Researcher: This site on a DUF86 domain-containing protein mixes hydrophobic helical surface with charged side chains, so a binder must bury the first without stranding the second away from water. The candidate is a 68-residue minibinder.

Target sequence: MSPHDRWRLQHMIEAAESTQKFIAGRERADLDRDQMLVFAIVRAVEIIGEAASKISEETRISHPAIPWKAIIGMRNRLVHAYFDIDASIVWVAVTEEIPALLRQLKTLAASEHDG

Starting binder: SALPSPENAVFYLFVDFDELDEDPLKAVREMMAILEEKIANSTDPTEIEINKRVLEAFQKKMKKRLAQ

A model of the two together, with the target as the first chain:
Amino acid sequence: MSPHDRWRLQHMIEAAESTQKFIAGRERADLDRDQMLVFAIVRAVEIIGEAASKISEETRISHPAIPWKAIIGMRNRLVHAYFDIDASIVWVAVTEEIPALLRQLKTLAASEHDG
Amino acid sequence: SALPSPENAVFYLFVDFDELDEDPLKAVREMMAILEEKIANSTDPTEIEINKRVLEAFQKKMKKRLAQ
């Protein structure tokens, strides 16, 4: 994995960790009360998707358990789920799917360390 | 890229279903069945409501694809 791919992977990890800090101690109803929280989450998810889009195809193919296409496709569209569908969609993304992704990204980062 | 599953369901709501091949679409149908089972087996009203909204979003996208 190239140094540029490692930097982009680290950006994904940091943005995913930020979403976890933002949601810590929060409940579903907070997404209805706190638009600043929602925009912070949406922006962090956009960073994840943008960094993922810049990771080489070789690296993405080598780690097929990560849903690359879905993560990249969600970039710039999560705000539409908040406004047009349901804030519950944002809640599931940040409380269930991002933690799972974060574990996968950290495992990938650890496996790419070779001394 | 990983196929649709309960663990990435929201991520896959934003993929264009018209561009999905048959294997990802089969995985979406299987994931929707798992969501239905989660709803049926849950006693938590919040979990039920959230999973129903995710399921409904997928049902709408599947109906739109089949209409084309």

Modeller: Every structure and binding outcome here is a computed prediction, with no assay behind it.

Researcher: What do the binder swaps Y12M in helix 1 and R53Q in helix 3 do?

Modeller: The design ranks worse. Tyr12 originally rests against target Pro67 and Ala70, while Arg53 touches target Ser88 and forms a salt bridge with Asp86. The variant has no reliable pose, but losing the ring, the charge or both may be the cost.

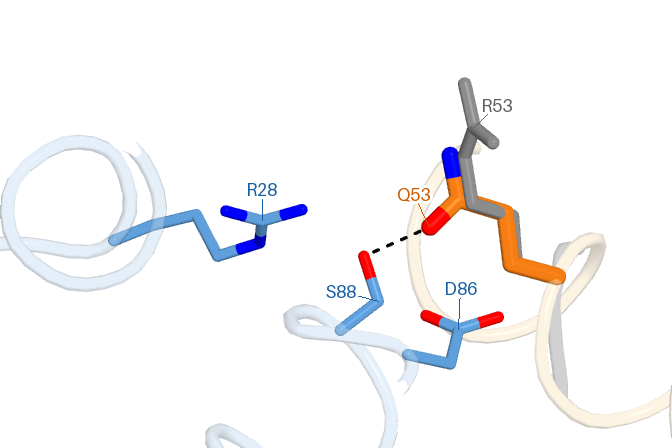
R53Q near target Arg28, Asp86 and Ser88, with the old side chain gray, the new one orange and target residues blue. In every panel, a dashed line is a polar contact in that particular model; some don't hold up in repeat predictions, and the text doesn't count them.

Researcher: And A9S with F11I, both in helix 1?

Modeller: Predicted affinity falls sharply. Both original residues hydrogen-bond to target Glu97 through their backbones, and Phe11 nestles among target Pro67, Ala70, Ile71, Met74, Ile98 and Leu101. The new placement is uncertain; the smaller isoleucine probably underfills that hydrophobic pocket, though serine may contribute.

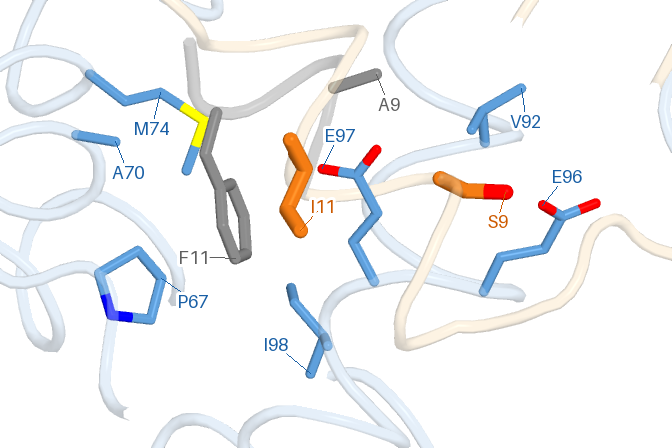
F11I and A9S, overlaid on the earlier pose, near target Pro67, Met74, Glu97 and Ile98.

Researcher: What about E7K, in the opening loop, with R53L?

Modeller: It ranks far worse. Glu7 only grazes target Glu97, whereas Arg53 pairs with target Asp86, which leucine cannot do. That loss is a plausible cause, but no dependable pose shows what either newcomer does.

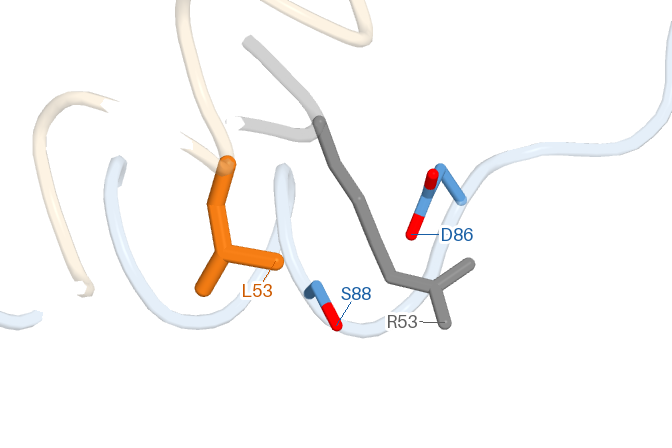
R53L beside target Asp86 and Ser88.

Researcher: How does helix 1 take V10R and F14I?

Modeller: There is a large fall in predicted affinity. Val10 normally covers target Val92, Ala93 and Glu97, and Phe14 lies against target Met74, Arg77, Leu78, Ala81 and Ile89. The variant cannot be placed confidently. Burying a charge and removing a broad ring could each spoil this packing.

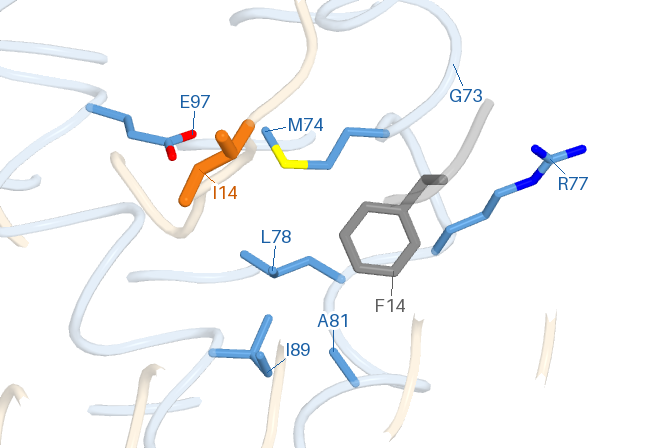
F14I, overlaid on the earlier pose, near target Met74, Arg77, Leu78 and Ile89.

Researcher: Suppose the loop swap N8M accompanies F14L?

Modeller: That also ranks far worse. Asn8 only brushes target Pro67 and Glu97, so Phe14 has more to lose. Leucine is hydrophobic but may lack the ring's reach, although the new contacts are unresolved.

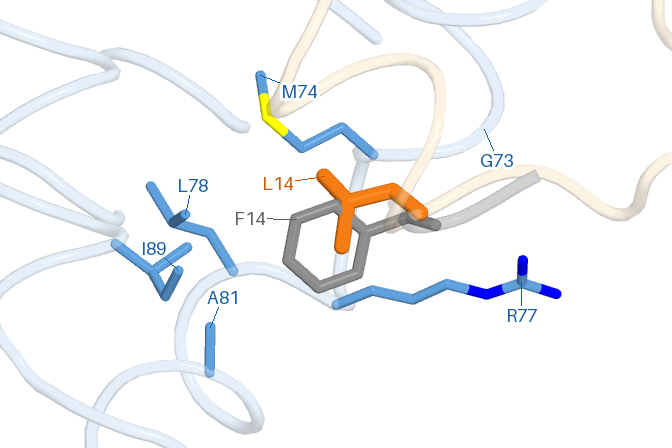
F14L, overlaid on the earlier pose, near target Met74, Leu78 and Ala81.

Researcher: What happens with N8I and V15F, in the loops flanking helix 1?

Modeller: Predicted affinity falls steeply, and no clear pose emerges. Val15 sits against target Ala70, where phenylalanine may be too bulky. Branched isoleucine could also restrict the loop at position 8.

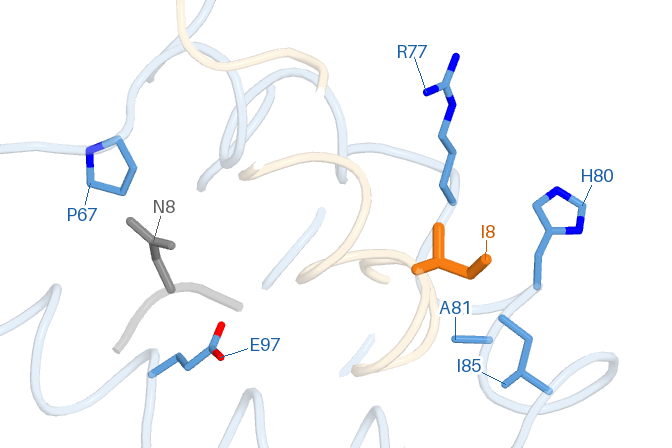
N8I, overlaid on the earlier pose, with target residues including Pro67 and Glu97.

Researcher: And A2L with N8F, both in the opening loop?

Modeller: This ranks better and becomes the best design so far. Leu2 gives up alanine's contacts with target Pro64, Ala65 and Pro67. Phe8, however, settles against target Pro67, Ala100 and Leu101, a hydrophobic patch that asparagine hardly uses. That burial plausibly outweighs the losses, which include Phe14's backbone hydrogen bond to target Arg77.

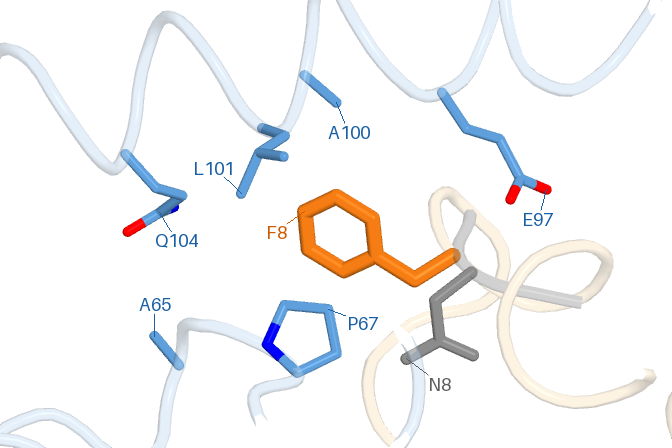
N8F near target Pro67, Ala100 and Leu101.

Researcher: Carrying both forward, what do F14P and R53E do?

Modeller: The variant ranks far worse, with no trustworthy pose. Proline removes the ring lying on target Met74, Arg77 and Ile85 and may distort helix 1. Glutamate replaces the partner of target Asp86 with a charge likely to repel it.

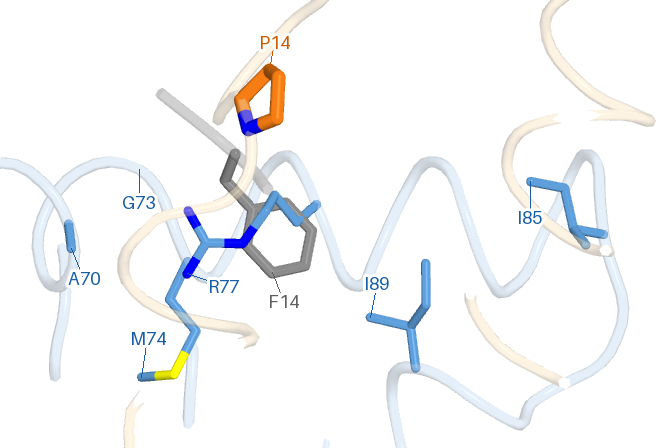
F14P near target Met74, Arg77, Ile85 and Ile89.

Researcher: How about E7H and Y12I?

Modeller: Predicted affinity falls. Glu7 leans on target Ala100, while His7 merely skims target Glu97. Ile12 keeps only a trace of tyrosine's contact with target Ala70 and leaves Pro67, and Phe11 loses target Ile98. Thinner packing seems the likely reason.

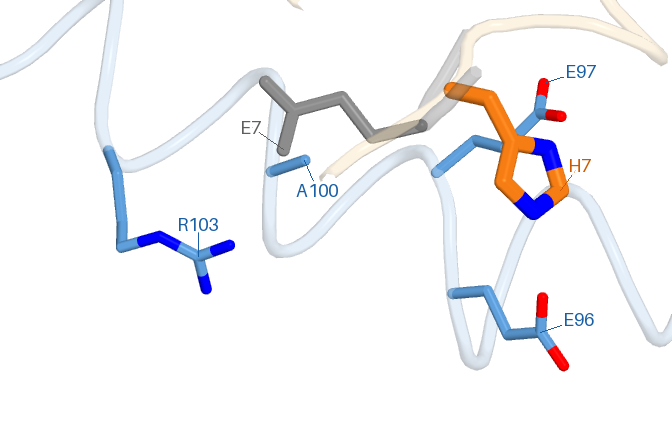
E7H near target Glu96, Glu97, Ala100 and Arg103.

Researcher: What comes of L3P in the opening loop and P24E in helix 2?

Modeller: Predicted affinity rises substantially, making this the best design so far. Neither original residue holds a steady contact, nor does Pro3, but Glu24 forms a salt bridge with target Lys69. Phe8 also gains target Gln104. The charge pair is an attractive explanation, though removing a helical proline or stiffening the loop could help too.

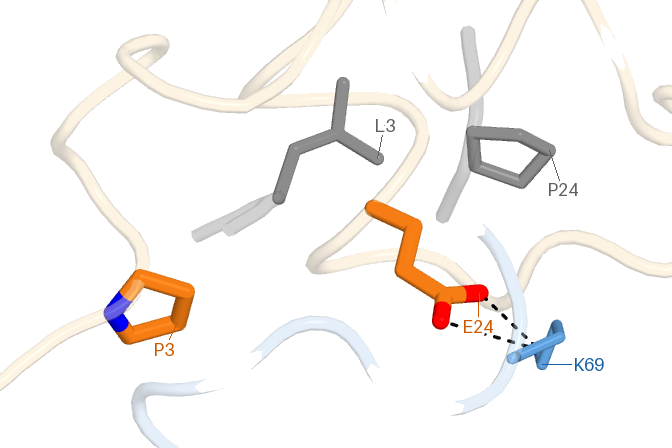
P24E and L3P with target Lys69, the old binder overlaid on the new pose.

Researcher: With those kept, what about V10P and F14L?

Modeller: The trial ranks far worse and yields no convincing pose. Val10's backbone hydrogen-bonds to target Glu97, and proline has no amide hydrogen to donate. Leucine also replaces the ring spanning target Met74, Arg77, Ile85 and Ile89, so either swap could be responsible.

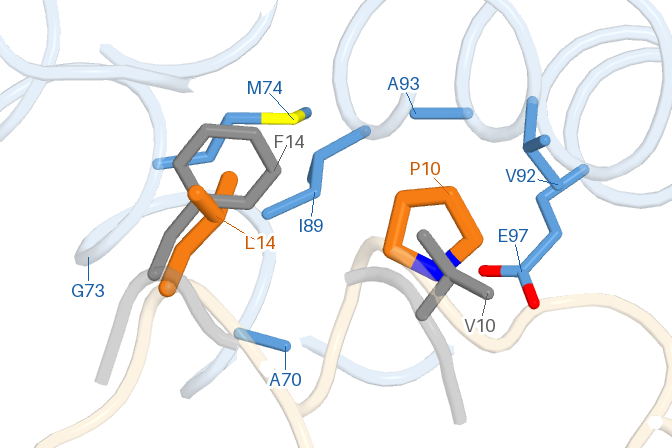
F14L and V10P, overlaid on the earlier pose, near target Met74, Ile89, Val92 and Glu97.

Researcher: And the loop swaps F8N and E19D?

Modeller: Predicted affinity falls a long way. Asn8 keeps target Pro67 and hydrogen-bonds to Gln104, but abandons Ala100 and Leu101. Asp19 preserves glutamate's backbone hydrogen bond to target Lys69. A polar contact appears a poor trade for the ring's burial, although E19D is not cleared.

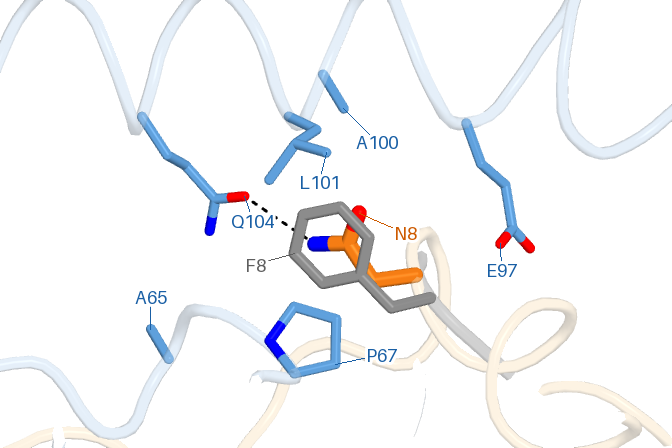
F8N near target Pro67, Ala100, Leu101 and Gln104.

Researcher: What if F14L is paired with I50W in helix 3?

Modeller: The pair ranks far worse. Leu14 holds target Met74 and picks up Leu78, but loses Arg77, Ile85 and Ile89. Trp50 meets target Ile89 and Val92, whereas Ile50 meets target Arg28 and Trp91. Binder Val15 and Glu19 also let go of target Lys69, suggesting that the altered sizes shift the interface.

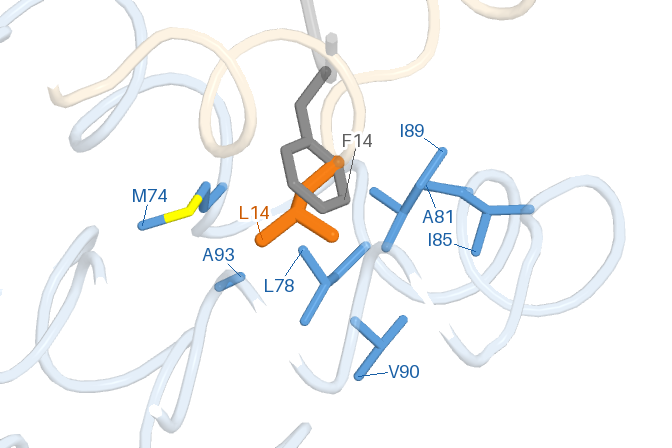
F14L near target Met74, Leu78, Ile85 and Ile89.

Researcher: How do V10L and E19D fare?

Modeller: They rank far worse. Leu10 retains valine's contacts with target Val92 and Glu97, including the hydrogen bond, and Asp19 still bonds to target Lys69. Both Leu10 and Phe11 lose target Ala93. These modest changes do not explain so large a fall, and E19D may share the blame.

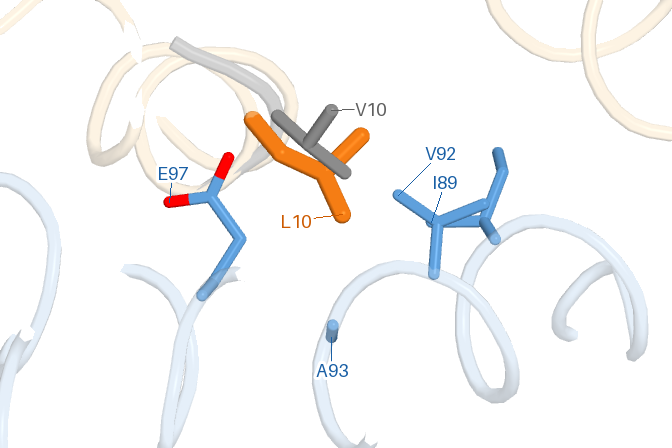
V10L near target Ile89, Val92, Ala93 and Glu97.

Researcher: What about E7Q with F8L?

Modeller: Predicted affinity falls. Position 7 makes only glancing contacts either way. Leu8 keeps target Pro67, Ala100 and Leu101 but trades Gln104 for Glu97, while binder Val10, Phe11 and Val15 each lose some packing. Leucine may seat the binder less well than a flat ring, and the lost charge could matter too.

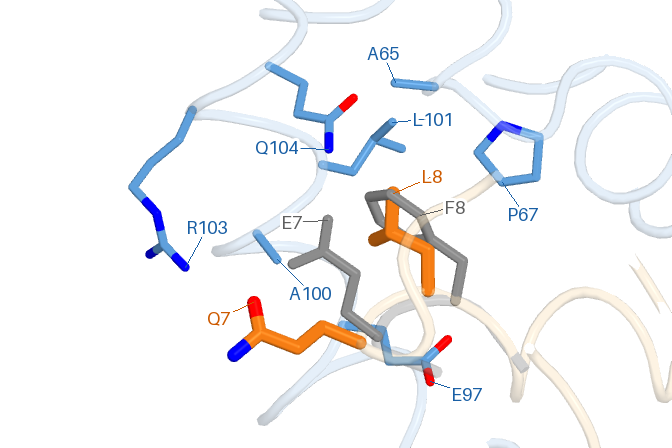
F8L and E7Q near target Pro67, Ala100, Leu101 and Arg103.

Researcher: And L2A with M31K in helix 2?

Modeller: That ranks better, and both swaps stay. Met31 scarcely reaches target Glu97, whereas Lys31 forms salt bridges with target Glu96 and Glu97. Ala2 regains target Ala65, where leucine has no stable contact, and binder Glu7 pairs with target Arg103. Matching the acidic patch probably helps, but neither swap is tested alone.

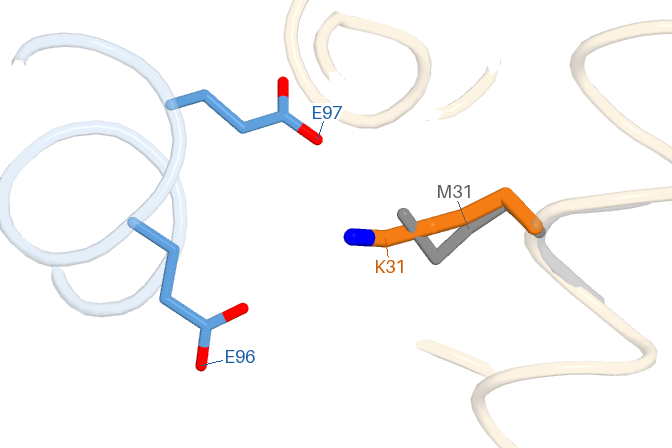
M31K beside target Glu96 and Glu97.

Researcher: Which design is best overall?

Modeller: That one, which ranks far better than the start. It carries L3P, N8F, P24E and M31K, with position 2 back to alanine.

Final binder: SAPPSPEFAVFYLFVDFDELDEDELKAVREKMAILEEKIANSTDPTEIEINKRVLEAFQKKMKKRLAQ

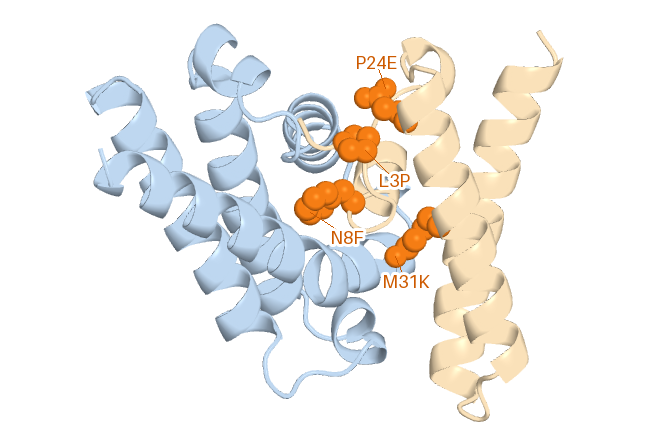
The final complex, with the target pale blue, the binder pale orange and side chains that differ from the start as orange spheres.

Researcher: So what does this target want from a binder?

Modeller: The predictions favor an aromatic core: binder Phe8 on target Pro67, Ala100 and Leu101, Phe11 among target Met74, Ile98 and Leu101, and Phe14 across target Met74, Arg77, Ile85 and Ile89. Alongside, they favor Tyr12, compact valines at 10 and 15, Ile50 against target Trp91, and a backbone at 9 to 11 free to hydrogen-bond to target Glu97.

Around that core they favor complementary charges, with binder Glu24, Lys31 and Arg53 facing target Lys69, the Glu96 and Glu97 pair, and Asp86 respectively. They argue against replacing the rings with aliphatic or small polar side chains, putting proline at 10 or 14, enlarging the valines or Ile50, and removing the positive charge at 53. Even shortening Glu19 is suspect. Because the swaps come in pairs, each single-position preference remains an inference.